# Nanobody mutations against a ketosteroid isomerase-like protein

The target is a ketosteroid isomerase-like protein from Micrococcales, or possibly one domain of it.

Target sequence: MNTINDTLTTWADAERRCDAATTDELLTEDFLGIGPVGFQLPKGAWLQRLTDAQLHYEELSLTDVSTREYSDSALAVARLNTRGSARGNPLPTTRSTFHLVRVNDEWRIAGIQHGFIAGAPGSPVPAP

Starting nanobody, numbered sequentially along the chain: EVQLVESGGGLVQAGGSLRLSCVASGITSLSFPLAWYRQPPGNERDWVATIVFSYTQYADSVKGRFTVSRDNAKNTLYLQMNSLEPEDTATYYCWDLMLMIWGQGTLVTVSS

Structure prediction before any mutation:
């Protein structure tokens, strides 16, 4: 039986490797991803960005992970540290929220939302 | 260095149609999340439509009348606007969500 942290760790490794097949297994069928400027991607489009050779990660890690569990649902918040590019442009480090649900005794991700951190690498929001 | 250039705006009568274009230069291809915004006179910019790969989303005010599309070979984003209303009068901007850059805008005026 996996834990919430097992799911997050597997997700981070799959994202770093652009592994759409593993990511597909981690997401619910009604998954919704929200980028740091507010665009919304359903599961199919979220996965398609990983199979596009334009997304490259040199490093990707989750730090400052905070998890709250509510029976068969959970909320995790982390700093998503990246070094990499999309279409040749640097990717931002974000504060990211993960919504998880337990399905058949496994934690799956139902939603991801990224937000800019003022002053962080790749953020368009200047440091205060 | 990277520029987005909108075109296709103009004066049109209510019920008419226009097709706006946005061409990118200084990059090999437009990024995945592209959007159209519009700024009515004296107002803030409002979201109109987004396209990510094959997925499209529209503001409620334009659903069924506007269609966003892209031509990757021409590195061009389009907005087909049909059944135009005076309330659609605005400067229309394309926005590259990953690069966080705007174009200069193209003015659409819809007369009654």
């Amino acid at each position: 039986m996996n834990t919430i942290n097992d799911t997050l760790t597997t997700w981070a490794d799959a994202e770093r490797r652009c592994d759409a097949a593993t990511t597909d297994e981690l997401l619910t069928e009604d998954f919704l991803g929200i980028g740091p400027v507010g665009f919304q991607l359903p599961k199919g489009a979220w996965l398609q960005r990983l199979t596009d050779a334009q997304l490259h990660y040199e490093e990707l890690s989750l730090t400052d992970v905070s998890t709250r569990e509510y029976s068969d649902s959970a909320l995790a918040v982390a700093r998503l540290n990246t070094r990499g590019s999309a279409r040749g442009n640097p990717l931002p480090t974000t504060r990211s929220t993960f919504h998880l649900v337990r399905v058949n005794d496994e934690w799956r991700i139902a939603g991801i939302q990224h937000g800019f951190i003022a002053g962080a690498p790749g953020s368009p929001v200047p440091a205060p | 260095e990277v520029q987005l250039v909108e075109s296709g705006g103009g004066l049109v009568q209510a019920g008419g149609s226009l097709r706006l274009s946005c061409v990118a230069s200084g990059i090999t291809s437009l990024s995945f999340p592209l959007a159209w915004y519009r700024q009515p006179p004296g107002n803030e910019r409002d979201w109109v439509a987004t396209i990510v790969f094959s997925y499209t989303q529209y503001a409620d005010s334009v659903k069924g009348r506007f269609t966003v599309s892209r031509d990757n070979a021409k590195n061009t984003l389009y907005l087909q606007m049909n059944s135009l209303e005076p309330e659609d009068t605005a400067t229309y901007y394309c926005w590259d969500l990953m690069l966080m850059i705007w174009g200069q805008g193209t003015l659409v005026t819809v007369s009654s």

All structures and binding effects here are computed predictions, and experiments might show otherwise.

(1) The first candidate carries F53E. In the starting binder, the initial incumbent, Phe53 of CDR2 rests against target Gln48 and Arg49. The mutation is expected to weaken the complex. Glu53 cannot be placed reliably. Although a carboxylate could pair with arginine, the result suggests that a ring lying along these long side chains is more useful.

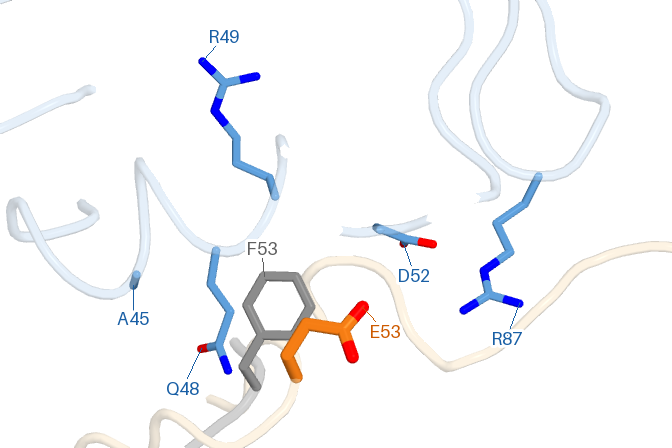
F53E beside target Gln48, Arg49 and Asp52, with the old side chain in gray, the new one in orange and target residues in blue. Each close-up shows one of several predicted models, with close polar atoms joined by dashes; the text counts only contacts that most of the models share.

(2) In S31Y+L97F, binder Ser31 of CDR1 only grazes target Arg87, while Leu97 of CDR3 lies against target Val37 and Phe39. For this candidate, the interface is predicted to bind worse. Its pose is uncertain. Either aromatic ring may be too bulky, but the two effects cannot be separated.

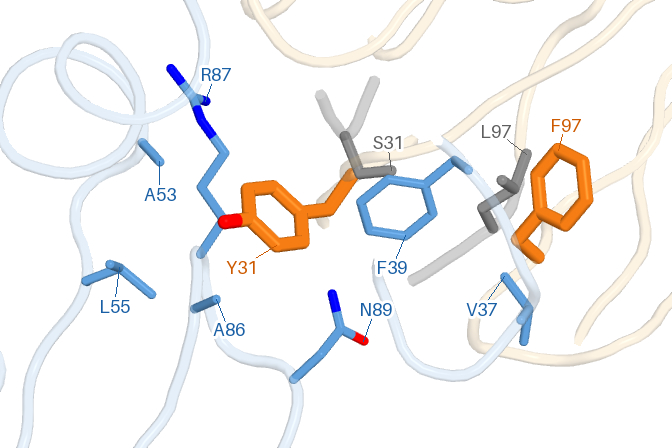
S31Y+L97F with target Val37, Phe39, Ala86 and Arg87.

(3) V52E alters binder Val52, a CDR2 residue that touches target Leu41. Its modelled effect is to reduce binding, and no dependable arrangement emerges. Setting a charge against leucine probably costs the glutamate its hydration with little in return.

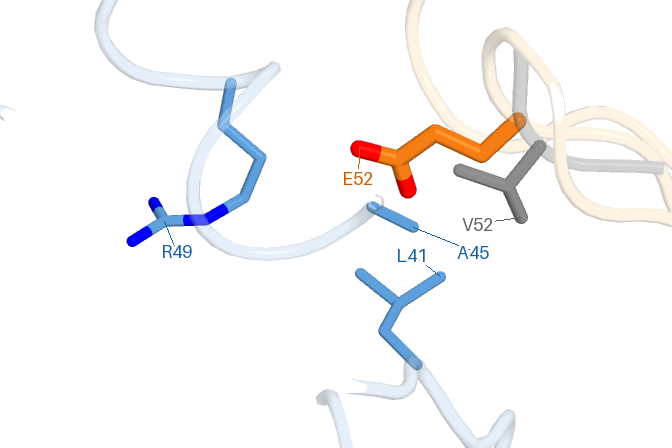
V52E near target Leu41, Ala45 and Arg49.

(4) V52L exchanges the same valine, next to target Leu41, for a larger hydrocarbon. Here predicted binding gets worse, with the binder's placement in doubt. Hydrophobicity alone is evidently insufficient. Valine branches at the beta carbon and leucine one carbon farther out, so shape may matter.

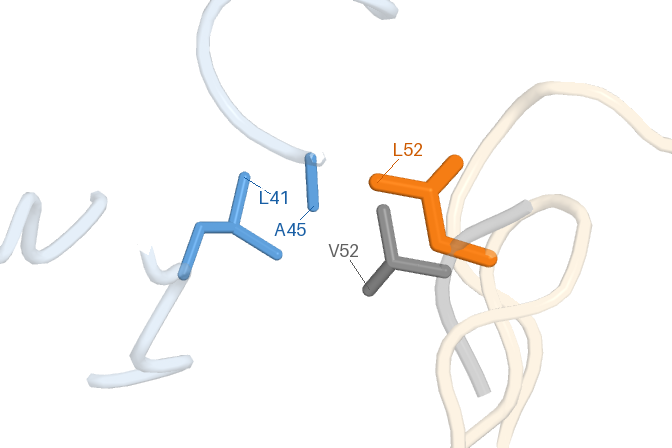
V52L near target Leu41 and Ala45.

(5) F53Y+L97R changes the binder ring beside target Gln48 and Arg49, and the leucine beside target Val37 and Phe39. With both present, the binder's hold is expected to loosen. The new contacts are unresolved. A charge facing a nonpolar patch is a plausible cause, though the added hydroxyl may also contribute.

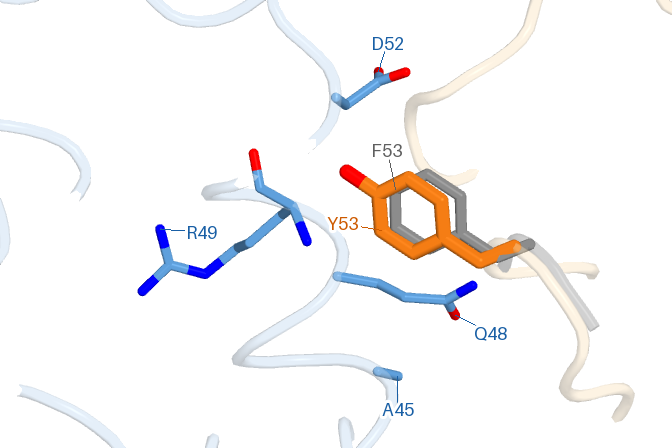
F53Y with target Gln48, Arg49 and Asp52.

(6) In Y55M+M100W, binder Tyr55 of CDR2 covers target Pro42 and Ala45, and Met100 of CDR3 meets target Val37, Phe116 and Pro124. Against the incumbent, this candidate is at a predicted disadvantage and lacks a well-defined pose. It may miss the flat ring against proline, or the flexibility that lets methionine fit among several neighbours.

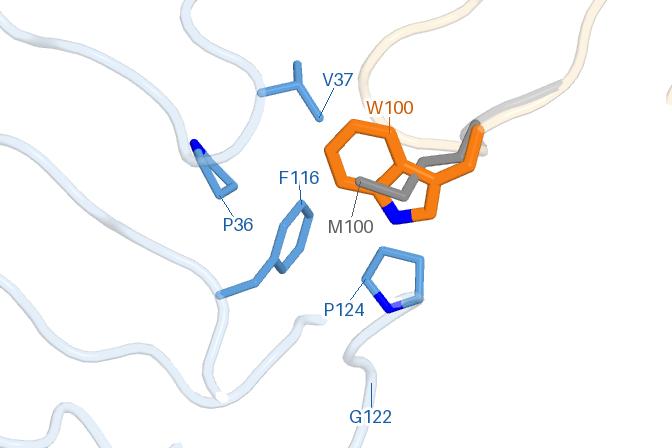
M100W, overlaid on the incumbent's pose, with target Val37, Phe116 and Pro124.

(7) L30P+L99Y replaces binder Leu30 of CDR1, whose backbone hydrogen-bonds to target Arg87, and Leu99 of CDR3, which touches target Asn89. The pair is expected to weaken the complex, and the model settles on no clear geometry. Proline restricts the backbone and has no amide hydrogen, so it could disturb CDR1, but the tyrosine cannot be ruled out.

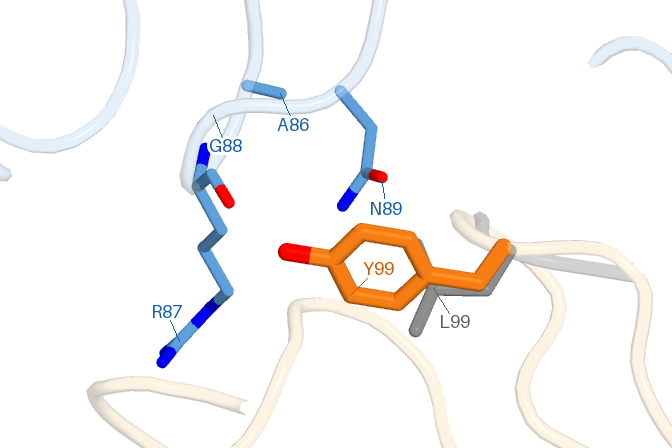
L99Y, overlaid on the incumbent's pose, beside target Arg87, Gly88 and Asn89.

(8) In S54L+Y55D, binder Ser54 makes only marginal contact with target Gln48, and Tyr55 lies over target Pro42 and Ala45. The resulting interface is predicted to bind worse. Neither new residue has a trustworthy position. A short, charged aspartate would cover this nonpolar surface poorly, although the leucine may share responsibility.

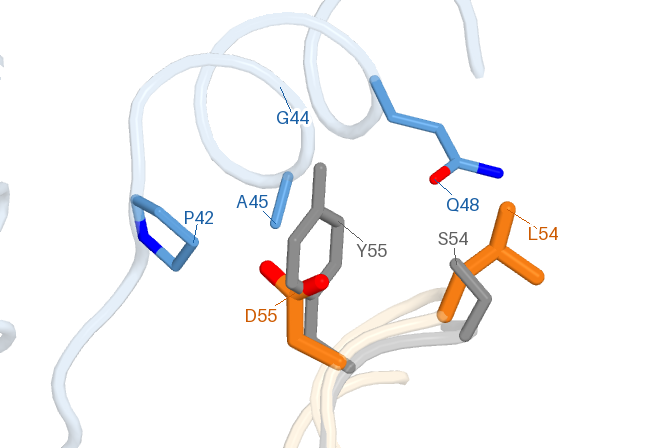
S54L+Y55D, overlaid on the incumbent's pose, with target Pro42, Ala45 and Gln48.

(9) S29T adds a methyl group to binder Ser29, a CDR1 residue hydrogen-bonded to target Arg87. The mutation leaves computed binding about as it was, and the incumbent stays. Thr29 leans against Arg87 without the hydrogen bond. The added surface contact may offset that loss, suggesting that this particular bond is dispensable.

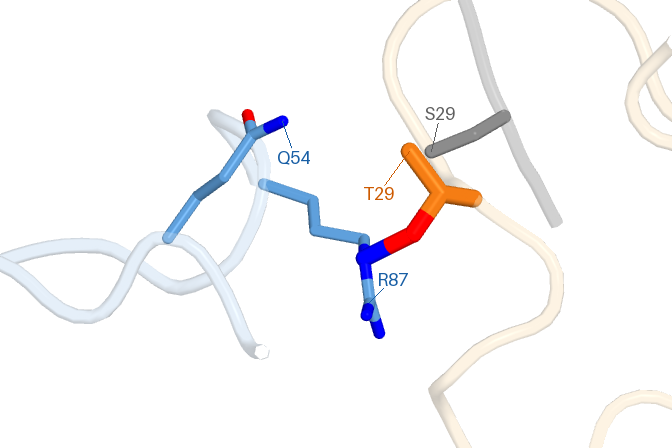
S29T near target Gln54 and Arg87.

(10) Y55L+M100I puts branched hydrocarbons in place of the binder tyrosine at target Pro42 and Ala45 and the methionine at target Val37, Phe116 and Pro124. Predicted binding declines, and the docking is uncertain. As in candidate 6, keeping both positions hydrophobic is not enough, which hints that at least one needs its original shape.

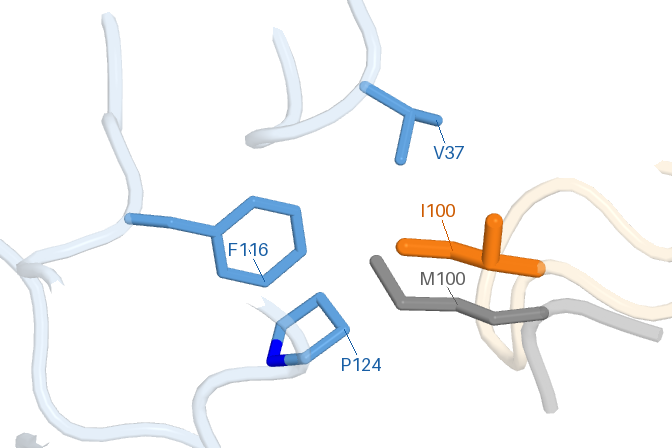
M100I with target Val37, Phe116 and Pro124.

(11) S31D+F53L changes the binder serine that brushes target Arg87 and the phenylalanine against target Gln48 and Arg49. With these mutations, the hold on the target is expected to loosen. No reliable structure shows whether Asp31 reaches Arg87. Loss of the ring would fit candidate 1, but the aspartate could also be unfavourable.

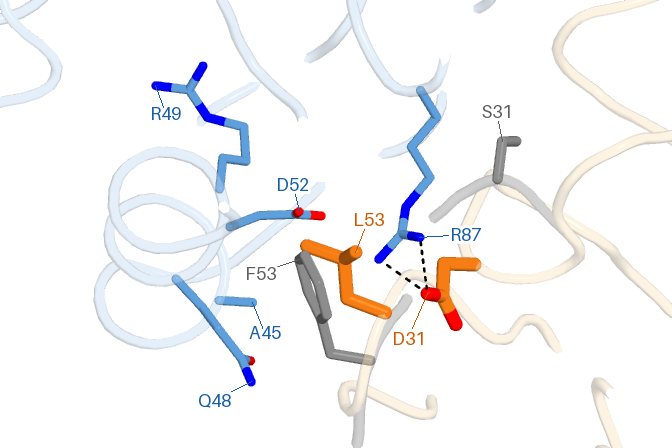
S31D+F53L near target Gln48, Arg49, Asp52 and Arg87.

(12) S31Y+L97Y places tyrosines at binder Ser31, on the fringe of target Arg87, and Leu97, against target Val37 and Phe39. The predicted advantage goes to the incumbent, and the candidate's binding mode remains unclear. Crowding is again plausible. Because candidate 2 shares S31Y, neither result shows whether position 97 could accept a ring.

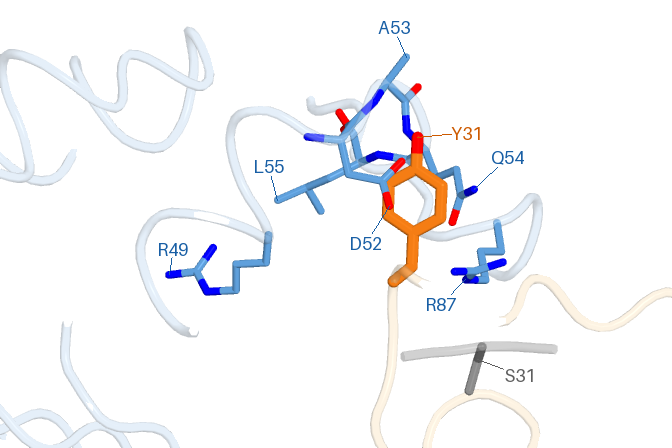
S31Y, overlaid on the incumbent's pose, near target Asp52, Gln54, Leu55 and Arg87.

(13) V52I+L99R alters binder Val52, touching target Leu41, and Leu99, touching target Asn89. The pair is expected to strengthen the complex, and this candidate becomes the incumbent. Ile52 reaches target Phe39 as well as Leu41, and Arg99 hydrogen-bonds to Asn89. The pose also shifts. Binder Ser29 gains a hydrogen bond to the backbone of target Arg87, the Leu30 backbone bonds to Asn89, and Tyr55 picks up Leu41, while Phe53 leaves target Gln48. Isoleucine adds surface yet keeps the beta branch that leucine lacks, and arginine offers Asn89 a polar partner. Both are plausible gains, but neither is tested alone.

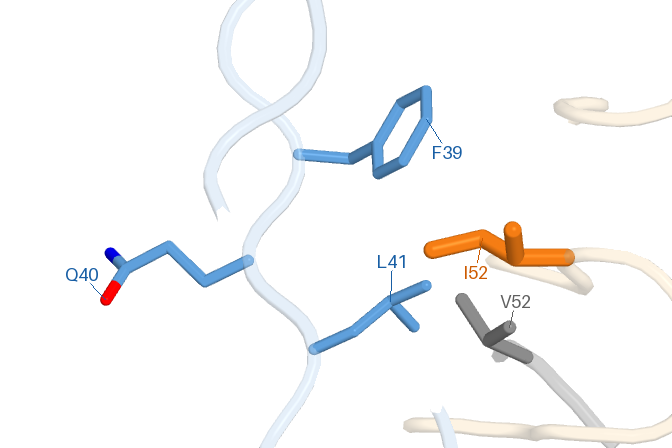
V52I with target Phe39, Gln40 and Leu41.

(14) L30F+Y55D is built on the new incumbent, in which the binder's Leu30 backbone bonds to target Asn89 and Tyr55 spans target Leu41, Pro42 and Ala45. This interface is predicted to bind far worse, and its geometry cannot be established. Aspartate probably suits the nonpolar patch poorly, as suspected in candidate 8, while Phe30 might displace CDR1.

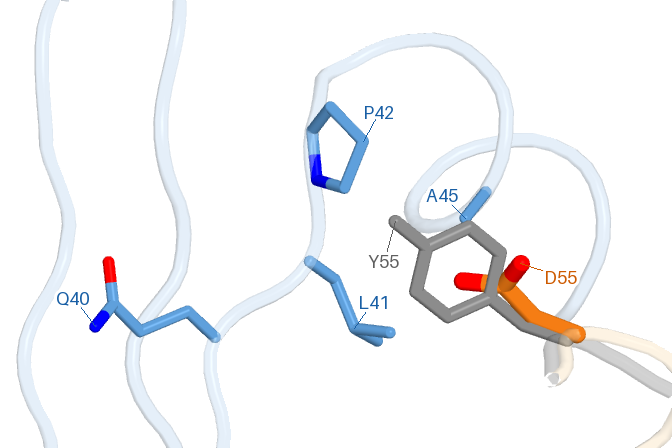
Y55D, overlaid on the incumbent's pose, with target Leu41, Pro42 and Ala45.

(15) S31L enlarges binder Ser31, which now makes glancing contact with target Asn89. Its modelled effect is a large reduction in binding. Leu31 meets target Ala86 and Arg87, and binder Phe32 gains contact with Asn89. However, hydrogen bonds disappear between the binder's Leu30 backbone and target Asn89, binder Ser54 and target Gln48, and binder Asn72 and target Arg87. The larger side chain appears to make room for itself at the expense of polar contacts across the interface.

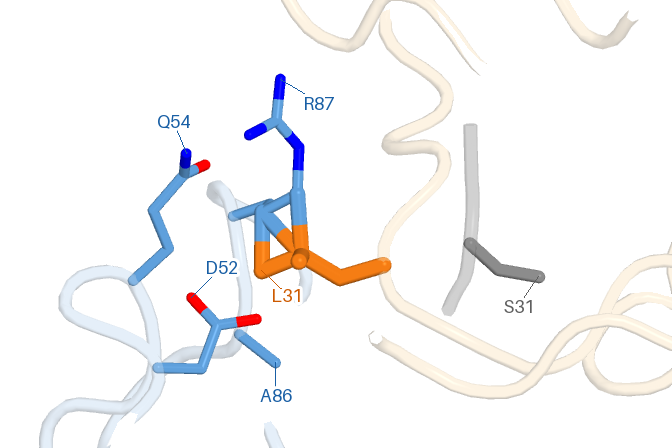
S31L, with the incumbent overlaid on the candidate's pose, near target Gln54, Ala86 and Arg87.

(16) F32Y adds a hydroxyl to binder Phe32, a CDR1 ring lying against target Phe39, Ala86 and Arg87. Predicted binding improves, and the mutation joins V52I+L99R in the incumbent. Tyr32 keeps Phe39 and Ala86 and touches target Leu91 in place of Arg87. The longer side chain may fill this site better. No hydrogen bond from the hydroxyl is evident, so the contacts explain the gain only in part.

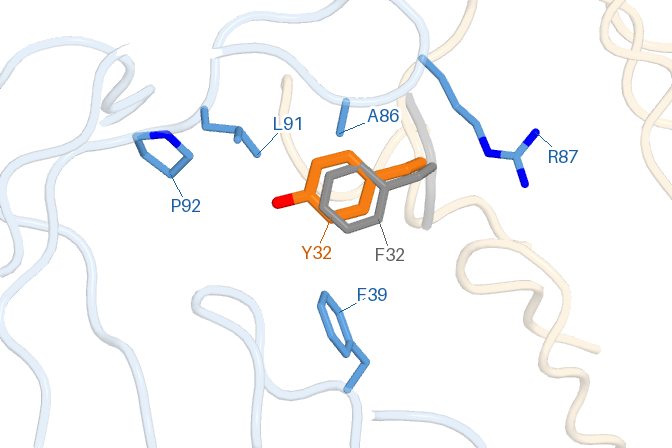
F32Y with target Phe39, Ala86, Arg87 and Leu91.

(17) In S29K+P33A, binder Ser29 hydrogen-bonds to target Asn89 and the backbone of target Arg87, while Pro33 of CDR1 sits against target Phe39. With both mutations, the binder's hold is expected to tighten, and the candidate replaces the incumbent. Lys29 bonds to Asn89 through its backbone, the bond to Arg87 is gone, and Ala33 still touches Phe39. These contacts do not explain the improvement. Removing proline might let CDR1 settle more easily, but either mutation could be responsible.

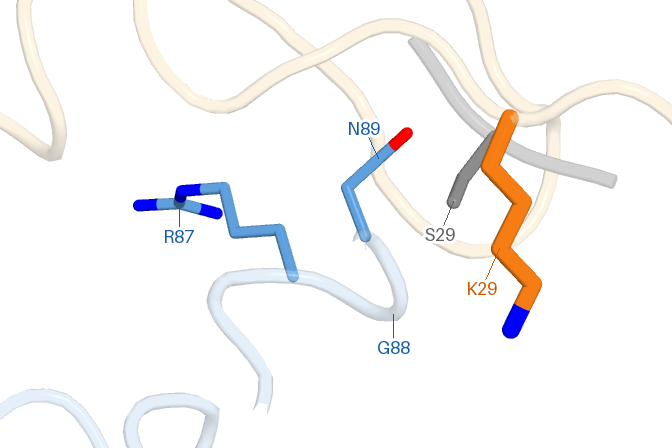
S29K beside target Arg87, Gly88 and Asn89.

The best design overall carries S29K+F32Y+P33A+V52I+L99R. It is predicted to bind far better than the starting nanobody, with moderate confidence in the modelled interface.

Final sequence: EVQLVESGGGLVQAGGSLRLSCVASGITKLSYALAWYRQPPGNERDWVATIIFSYTQYADSVKGRFTVSRDNAKNTLYLQMNSLEPEDTATYYCWDLMRMIWGQGTLVTVSS

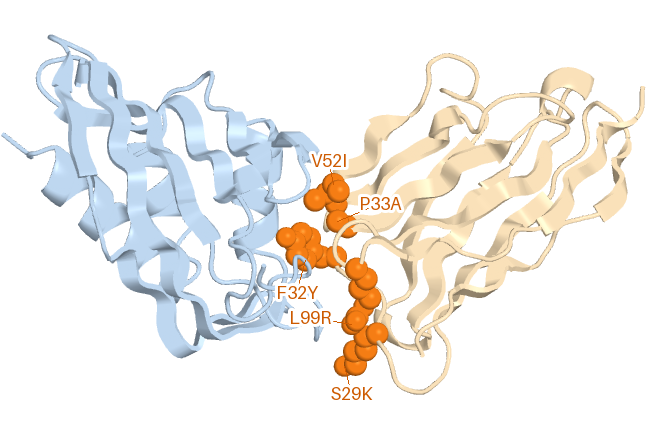
The whole final complex, with the target in pale blue, the binder in pale orange and side chains that differ from the start as orange spheres.

The predictions favor a binder that covers the target's nonpolar surface with closely fitting side chains. Target Phe39 is central, meeting an aromatic Tyr32, a small Ala33 and a beta-branched Ile52 from the binder. Binder Tyr55 continues the cover over target Leu41, Pro42 and Ala45, and Phe53 lies against target Arg49, Leu55 and Ala86. In CDR3, binder Leu97, Met98 and Met100 together cover target Pro36, Val37, Pro92, Phe116 and Pro124. Keeping the rings at 53 and 55 and the nonpolar chains at 97 and 100 is the favored course, although most replacements there come paired with another mutation.

The target loop around Arg87 and Asn89 calls for hydrogen-bonding partners. In the final model, Asn89 bonds to binder Arg99 and to the backbone at binder positions 29 and 30, while framework Asn72 bonds to target Gln54 and Arg87. Binder position 29 appears tolerant, whereas position 31 seems best left as a small serine. Binder Arg70 remains close to the like charge of target Arg87, and no candidate tests it.

The predictions most directly disfavor glutamate at binder positions 52 and 53, leucine at 52 and, most strongly, leucine at 31. Aspartate at 55 is also suspect. Added contact appears worthwhile only when it preserves the hydrogen bonds around it.